# Fitting an antibody to a strand and helix of PurS

A surface that mixes acidic, basic and greasy side chains poses a chemical problem: a binder must cover it while making up for the water that each buried polar group loses. Here that surface spans a strand and a helix of PurS, a phosphoribosylformylglycinamidine synthase subunit from Chloroflexota, and the binder is an antibody Fv.

Target sequence: MELNMQIKANIYISLKPSVSDPQGLTISQSLQQLGFNGINSVRAGKYIEVTIESPSMKYAEDEINQMCEKLLANPIIEHYKFDLIASD

Starting antibody: VH: EVQLQQSGPGLVKPSQTLSLTCAISGDSIRKYRTAWNWIRQSPSRGLEWLGRTILKDEWQNDYAVSVKSRITINPDTSKNQFSLQLNSVTPEDTAVYYCARIDGDIYNGDAVYSVDVWGQGTMVTVSS VL: QAVVTQPASVSGSPGQSITISCTGTSSDVGGFNYISWYQQHPGKAPKLIIYEVSQRASGISYRFSGSKSGNTASLTISGLQAEDEANYYCSSLGDTISFGGGTKVTVL

Predicted complex (target, then binder):
Amino acid sequence: MELNMQIKANIYISLKPSVSDPQGLTISQSLQQLGFNGINSVRAGKYIEVTIESPSMKYAEDEINQMCEKLLANPIIEHYKFDLIASD
Amino acid sequence: EVQLQQSGPGLVKPSQTLSLTCAISGDSIRKYRTAWNWIRQSPSRGLEWLGRTILKDEWQNDYAVSVKSRITINPDTSKNQFSLQLNSVTPEDTAVYYCARIDGDIYNGDAVYSVDVWGQGTMVTVSS
Amino acid sequence: QAVVTQPASVSGSPGQSITISCTGTSSDVGGFNYISWYQQHPGKAPKLIIYEVSQRASGISYRFSGSKSGNTASLTISGLQAEDEANYYCSSLGDTISFGGGTKVTVL
């Protein structure tokens, strides 16, 4: 009997520095209106948790990379970073 | 934020075993390809990497040649910590011992490599 | 195992720029692409300042910069300040970790 391991991927997705961020600009304006006056910039991003069953950590790494490249991030305008944690 | 907290005795007699423990908070010892290292520092040898434990598809230990015959590093996943045992110590093993993390994050498909988190250090003196 | 070498000391006046060299003396695989720099004040653990040759660690001043040419990596501290007085270590990551002997920076 082959047992898959359960793996949690913590995925962080952010806009490349040169890319405009309208959400970040809106948040910055709202924070200034609330009285936070020392703000130089705000950049918004995504945090995504994916739990998968996988035969190995290597297989999971490849799968999460593909998820990021195909759907979770837009590689033209975004960077992604993730870590993988084996569940007990 | 990730913190490494060391514990263990600061005085060890020659020929005995030096034992230290490093507790991890803000991170998981089960993080893929994250290396959990022991490094020591002495005036005569400066900073010296001793070894690591790392989780790939299974746990793997790597040790510096200079101590390979005497060293054991073990993960304790239930306590989220890892340990150092250095057997048959001599006064030449007197040093400040650090535990340290090499990050295992994958960044746009590539692993990042740097010793980014250090424990507080434990001065270990080997003396009669 | 890889050996990296650093000068024993470097000094400069406040406001000046100084550069610390780190020269590889072995053919360790991957070592020169994974150069890191650490700052250590007396009694403290080392602190990562530069990784992957030129990337600043989080919270590190733009006054610190790193570069590499051939087998020599360099750490440059511009606008030298009194609190920069410390020991600086380079490291090379390969199959193992190799640390340089350290450079004492003195602010005159």

All structures and binding outcomes here are computed, not measured. Residues are numbered sequentially along each chain, without an antibody numbering scheme. Each design mutates the working design, the best one so far.

## The antibody's binding loops

Is heavy-chain Tyr107His + Asn108Leu likely to harm binding?

Yes, it is predicted to be harmful, so the starting antibody remains the working design. These CDR-H3 mutations shrink an aromatic ring and replace an amide with a hydrocarbon. Neither antibody can be placed reliably on the target, so contacts offer no explanation.

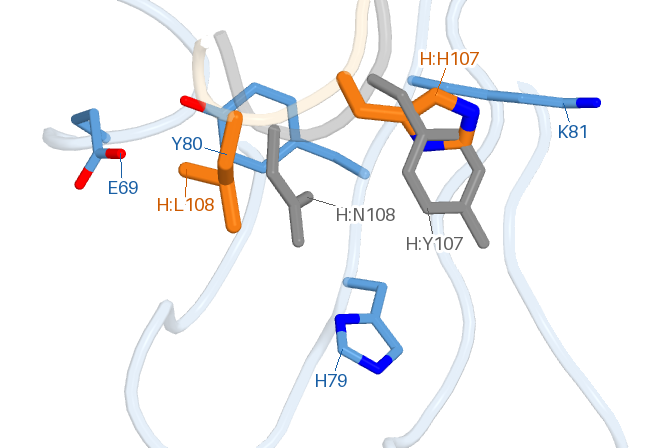
Heavy-chain Tyr107His + Asn108Leu beside target His79, Tyr80 and Lys81, with old side chains gray, new ones orange and target residues blue. Each close-up shows one of several predicted models, with close polar atoms joined by dashes; a bond that most other predictions lack is treated as absent in the text.

How does heavy-chain Asp105Gly + Ile106Thr + light-chain Gln55Lys stack up against the working design?

It is roughly level in predicted binding and is not kept. CDR-H3 sheds a negative charge and some hydrophobic surface, and CDR-L2 gains a positive charge, but the binding position stays uncertain.

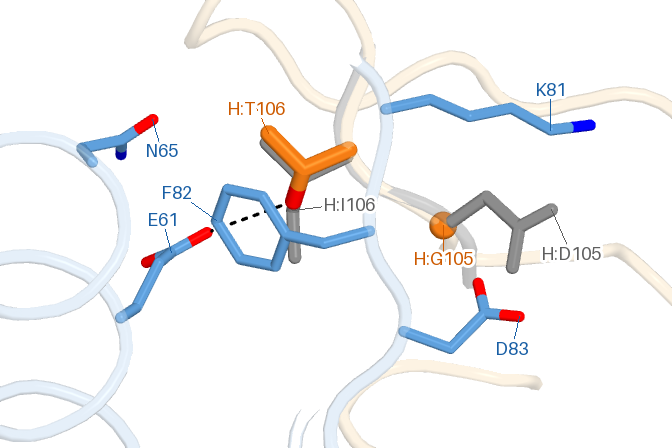
Heavy-chain Asp105Gly + Ile106Thr with target Glu61, Lys81, Phe82 and Asp83.

In short, what is the expected effect of heavy-chain Arg30Trp + Ile106Trp?

It is expected to diminish binding and is dropped. Tryptophans in CDR-H1 and CDR-H3 offer broad surfaces to bury, yet no dependable complex emerges to interpret.

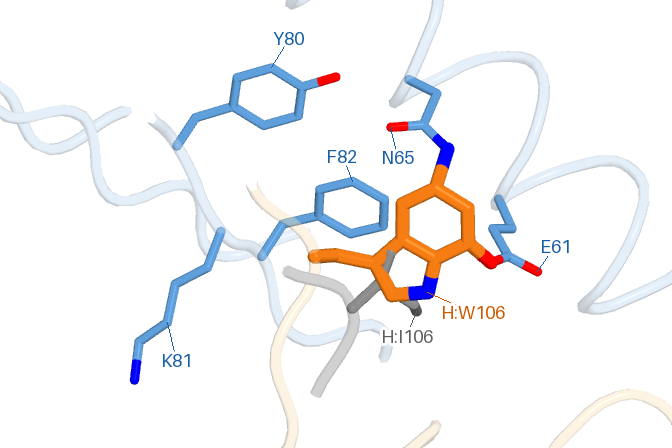
Heavy-chain Ile106Trp with target Glu61, Asn65 and Phe82.

If only improvements are worth making, does heavy-chain Lys31Arg + Gly109Ser + light-chain Thr96Ser qualify?

It doesn't; predicted binding goes down. The substitutions are chemically mild, and with the antibody's placement still unsettled, the cause is unknown.

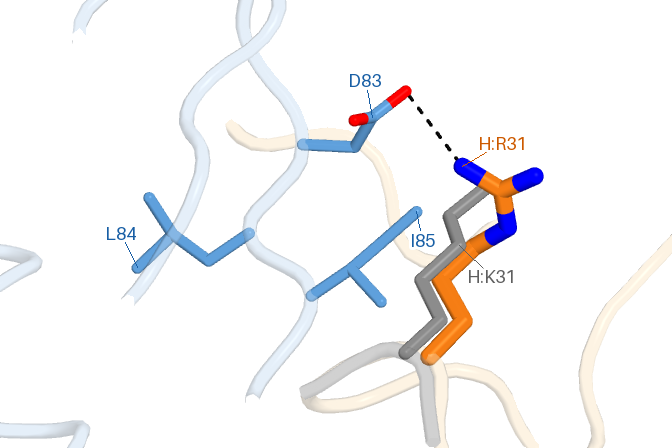
Heavy-chain Lys31Arg with target Asp83, Leu84 and Ile85.

## CDR-H3 and the target strand

Is heavy-chain Ile106Val + Asn108Asp + Asp110Gln likely to harm binding?

No, it is predicted to be beneficial and becomes the working design. The model now gives a well-defined complex. Heavy-chain Val106 rests against target Glu61 and Phe82, and its backbone hydrogen-bonds to that of Phe82. Heavy-chain Asp108 touches and hydrogen-bonds to target His79, and bonds to the backbone of target Tyr80 through both backbone and side chain. Heavy-chain Gln110 has no lasting contact.

The loop appears to grip the strand's exposed backbone, though no single mutation can take the credit.

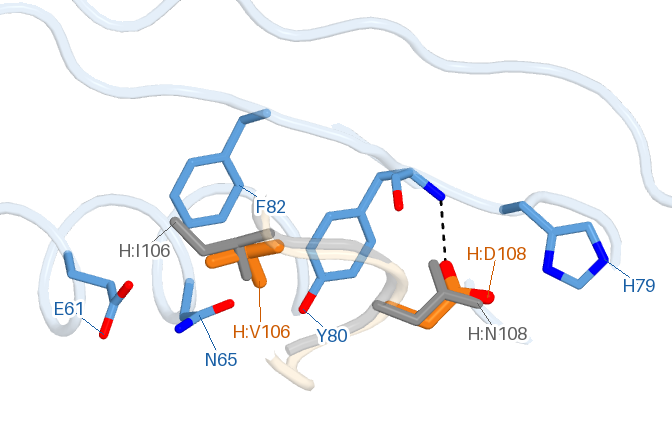
Heavy-chain Ile106Val + Asn108Asp with target Glu61, His79, Tyr80 and Phe82.

How does heavy-chain Asp108Leu compare with the working design?

It falls far behind in predicted binding, and the complex is no longer well defined. Leucine's side chain cannot replace aspartate's hydrogen bonds to target His79 and the Tyr80 backbone, which probably accounts for part of the loss.

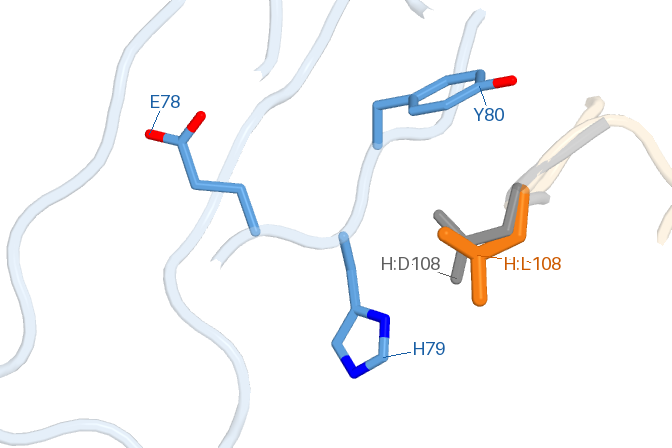
Heavy-chain Asp108Leu with target Glu78, His79 and Tyr80.

What is heavy-chain Asp108Asn expected to do to binding?

It is expected to diminish it, so aspartate stays. Restoring the original asparagine makes the placement uncertain again. The two side chains are nearly the same shape, which suggests that the charged carboxylate matters beside target His79 and Tyr80.

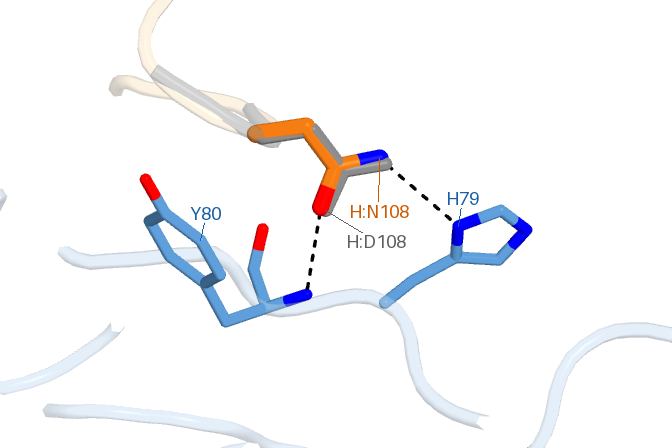
Heavy-chain Asp108Asn with target His79 and Tyr80.

On a budget that covers only improvements, does heavy-chain Asp105Trp qualify?

It qualifies; predicted binding rises greatly, and this becomes the working design. The aspartate forms a salt bridge with target Lys81 but also lies near the negative target Asp83. Tryptophan gives up the bridge while still lying against Lys81, and heavy-chain Arg30 gains contact and hydrogen bonds with target Ala86. Relief of repulsion and a broad ring against lysine's hydrocarbon stem plausibly outweigh the lost ion pair.

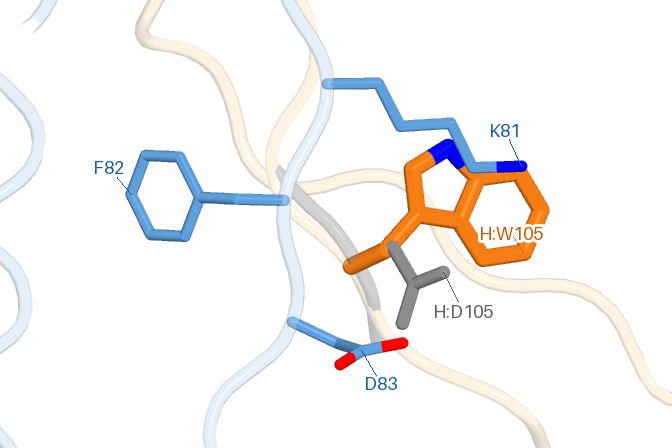
Heavy-chain Asp105Trp with target Lys81, Phe82 and Asp83.

## CDR-H3 and its neighboring loops

Is heavy-chain Leu55Val + Tyr107Ser + Gly109Met likely to harm binding?

Yes, it is predicted to be very harmful and is discarded. In the heavy chain, Val55 loses leucine's faint contact with target Ala86. Ser107 trades tyrosine's contact and hydrogen bond with target His79 for contact with Lys81 and a bond to the Tyr80 backbone. Met109 reaches target His79 but lacks glycine's backbone bond to Tyr80.

Despite some new contacts elsewhere, heavy-chain Arg30 also loosens its hold on target Ala86 and Ser87, so the damage may be spread across loops.

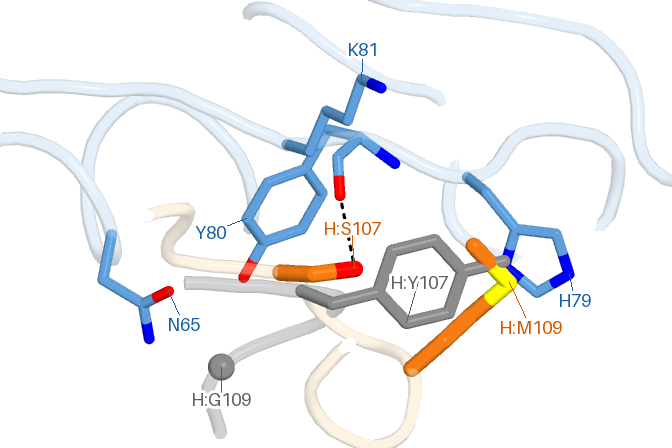
Heavy-chain Tyr107Ser + Gly109Met with target His79, Tyr80 and Lys81.

How does heavy-chain Ser28Thr + Tyr32Glu + Tyr107Ile stack up?

It is far behind in predicted binding, with no reliable placement. In the working design, heavy-chain Ser28 touches target Ile85, heavy-chain Tyr32 lies against target Met57, Glu61 and Leu84, and heavy-chain Tyr107 bonds to target His79. A glutamate near Glu61 may be repelled, but its effect cannot be separated from the others.

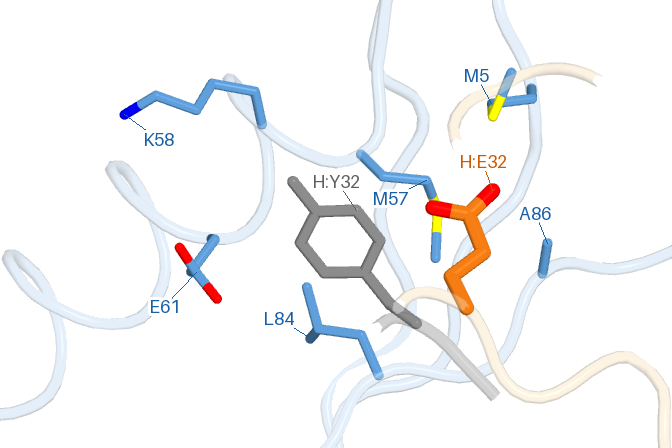
Heavy-chain Tyr32Glu, overlaid on the earlier design's pose, with target Met57, Glu61 and Leu84.

Briefly, what should be expected of heavy-chain Asp108Asn now that Trp105 is present?

It is again expected to diminish binding and is not kept. This time the complex holds, and asparagine makes the same kinds of contact with target His79 and Tyr80. The contacts therefore do not explain the gap, although a charged acceptor may make stronger hydrogen bonds.

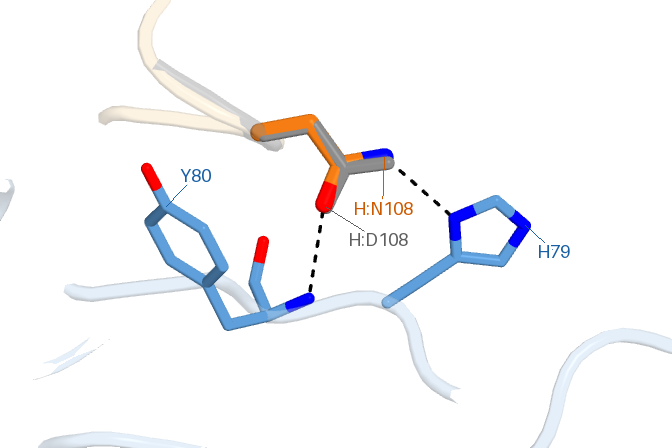
Heavy-chain Asp108Asn beside target His79 and Tyr80.

Does heavy-chain Trp105Gly + Val106Ser + Gly109Ser qualify as an improvement?

It doesn't; predicted binding drops sharply and the antibody's position becomes uncertain. The mutations remove the ring against target Lys81, put a hydroxyl where valine meets target Glu61 and Phe82, and add a side chain where glycine bonds to target Tyr80. Lost hydrophobic surface is one plausible cause.

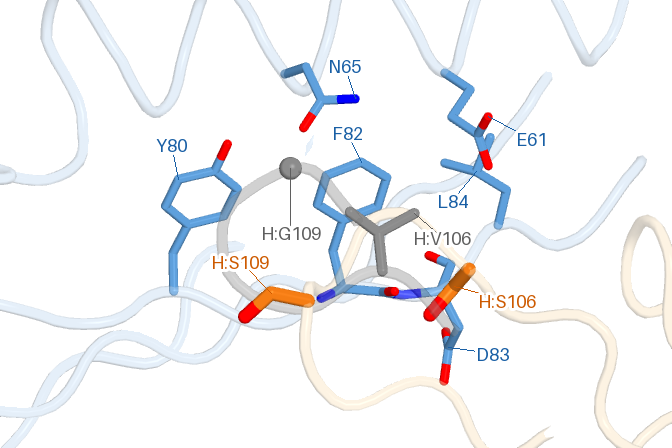
Heavy-chain Val106Ser + Gly109Ser, overlaid on the earlier design's pose, with target Glu61, Tyr80 and Phe82.

## The target helix and the adjoining strand

Is heavy-chain Lys56Leu + Ile102Thr likely to harm binding?

No, it is predicted to help, and both mutations join the working design. Heavy-chain residue 56 only grazes target Met57 before and after, and residue 102 makes no persistent contact in either form. Heavy-chain Arg33 stops pressing against target Glu61, though a salt bridge links them. These contacts do not explain the gain.

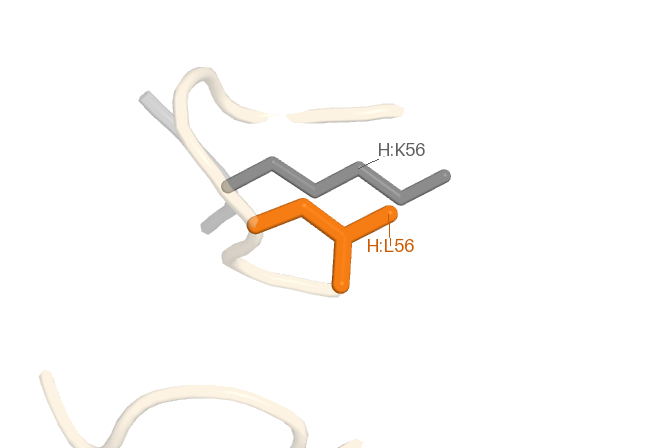
Heavy-chain Lys56Leu, with no target residue near enough to draw.

How does heavy-chain Tyr32Val measure up to the working design?

It is far behind in predicted binding, so tyrosine stays. Valine keeps contact with target Met57 and Leu84, including the backbone bond to Leu84, and adds Ile85 and Ala86. However, it no longer reaches target Glu61, and heavy-chain Asp57 loses its bond to the backbone of target Lys58. Tyrosine's long ring seems valuable for spanning strand and helix, a role that extra strand contacts do not replace.

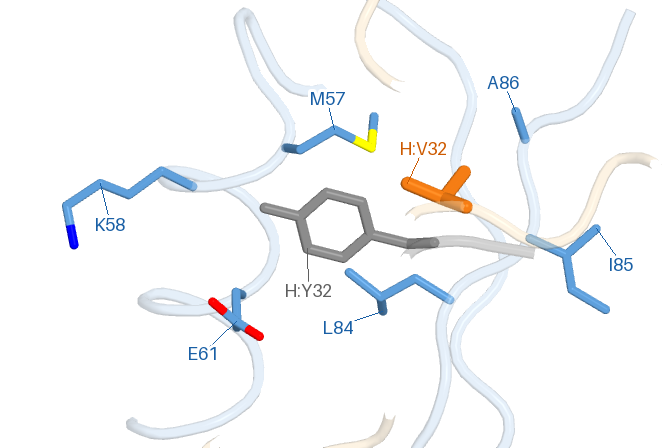
Heavy-chain Tyr32Val with target Met57, Glu61, Leu84, Ile85 and Ala86.

What is the expected effect of heavy-chain Arg33Tyr + Leu56Val + Trp105Phe?

It is expected to diminish binding greatly and is dropped. In the heavy chain, Tyr33 removes a positive charge near target Lys58 and touches target Met57 and Glu61, but the salt bridge to Glu61 becomes a hydrogen bond. Val56 still skims target Met57, and Phe105 still meets target Lys81.

Small gains elsewhere come with heavy-chain Arg30 losing its hydrogen bonds to target Ala86 and its salt bridge to Asp88. The lost polar links may be responsible.

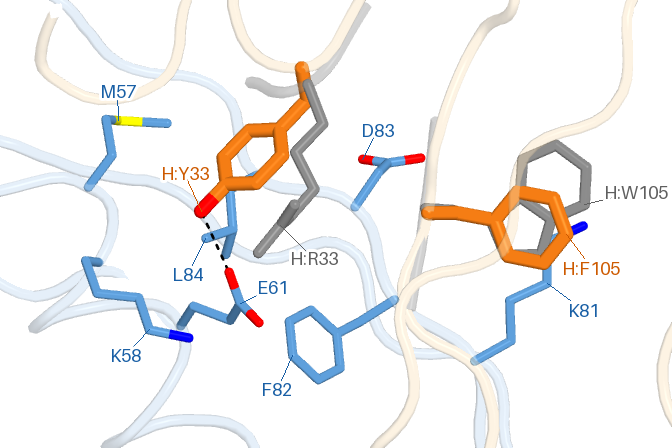
Heavy-chain Arg33Tyr + Trp105Phe with target Met57, Lys58, Glu61 and Lys81.

With room only for improvements, does heavy-chain Arg30Thr + Tyr32Leu + Val106Ser qualify?

It doesn't; predicted binding falls steeply, leaving no trustworthy complex. Threonine cannot reproduce arginine's salt bridge to target Asp88, leucine lacks tyrosine's reach, and serine offers target Phe82 less hydrophobic surface than valine. Any of these could contribute.

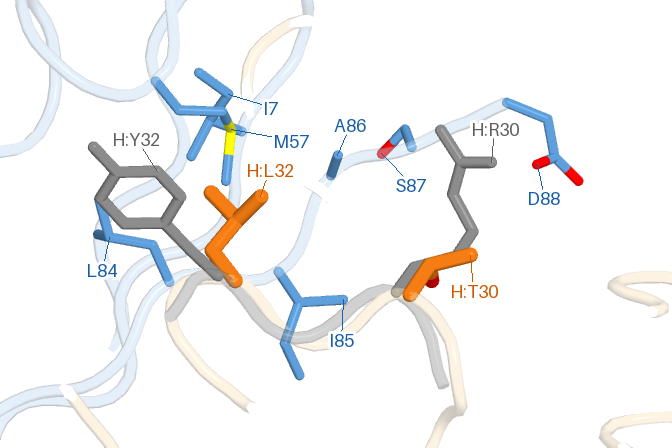
Heavy-chain Arg30Thr + Tyr32Leu, overlaid on the earlier design's pose, with target Met57, Leu84, Ala86 and Asp88.

Is heavy-chain Asp103Arg + light-chain Phe32Tyr likely to harm binding?

Yes, it is predicted to be harmful and is not kept. Neither original residue steadily touches the target, nor does the new tyrosine. Arginine gains a salt bridge to target Asp83, but heavy-chain Lys31 stops resting against that residue and heavy-chain Arg30 loses its hydrogen bonds to target Ala86. The new ion pair may come at the expense of existing contacts.

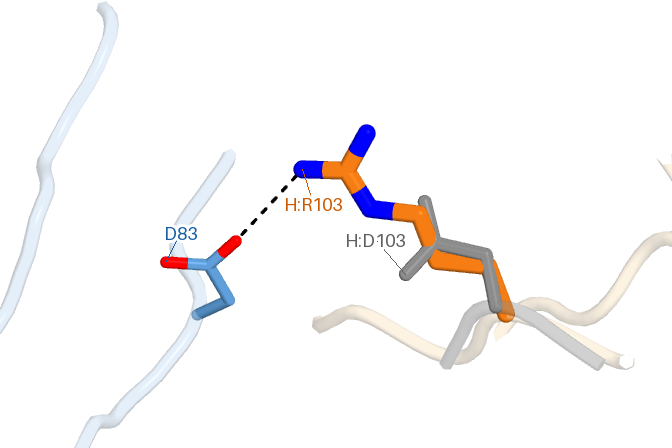
Heavy-chain Asp103Arg with target Asp83.

How does heavy-chain Tyr32Arg + Leu56Ala + Asp108Tyr stack up?

It is far behind in predicted binding and cannot be placed with confidence. It removes the ring spanning target Met57, Glu61 and Leu84 and the carboxylate beside target His79, and trims a marginal contact with Met57. The result agrees with the single mutations at heavy-chain positions 32 and 108.

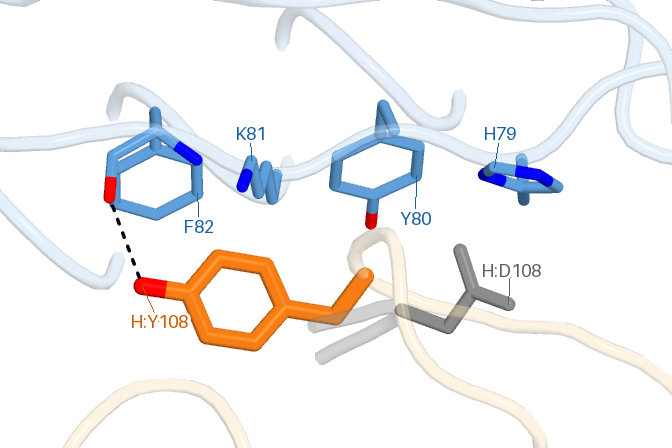
Heavy-chain Asp108Tyr with target His79, Tyr80, Lys81 and Phe82.

## The whole interface

The best design carries heavy-chain Lys56Leu + Ile102Thr + Asp105Trp + Ile106Val + Asn108Asp + Asp110Gln. It is predicted to bind far better than the starting antibody, through a confidently modelled interface.

Final antibody: VH: EVQLQQSGPGLVKPSQTLSLTCAISGDSIRKYRTAWNWIRQSPSRGLEWLGRTILLDEWQNDYAVSVKSRITINPDTSKNQFSLQLNSVTPEDTAVYYCARTDGWVYDGQAVYSVDVWGQGTMVTVSS VL: QAVVTQPASVSGSPGQSITISCTGTSSDVGGFNYISWYQQHPGKAPKLIIYEVSQRASGISYRFSGSKSGNTASLTISGLQAEDEANYYCSSLGDTISFGGGTKVTVL

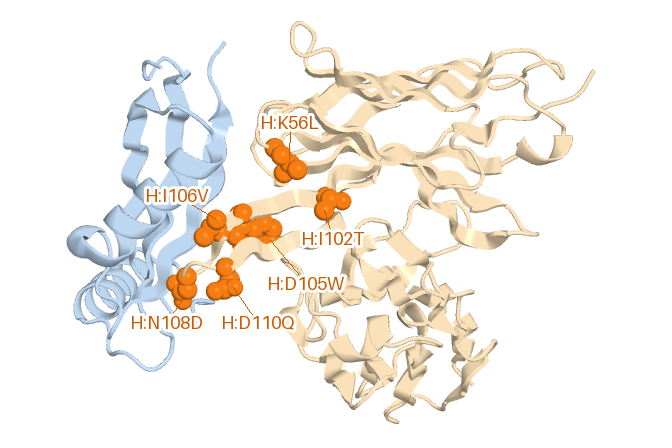
The final complex, with the target pale blue, the antibody pale orange and side chains that differ from the start as orange spheres.

What does this target want from a binder?

The predictions favor heavy-chain loops that hydrogen-bond along the target backbone at Tyr80, Phe82, Leu84 and Ala86. Single mutations give the clearest heavy-chain preferences: aspartate at 108 beside target His79, tryptophan over aspartate at 105 against target Lys81, and tyrosine's long ring at 32 between strand and helix.

Contacts and combined mutations lend weaker support to a small hydrophobic Val106, an aromatic, hydrogen-bonding Tyr107 and a compact Gly109 in the heavy chain. The same goes for its positive Arg30, Lys31 and Arg33, which pair with target Asp88, Asp83 and Glu61 respectively.

The predictions disfavor neutralizing heavy-chain position 108, shrinking position 32, placing an acid near target Asp83, and gaining new contacts at the cost of backbone hydrogen bonds along the strand.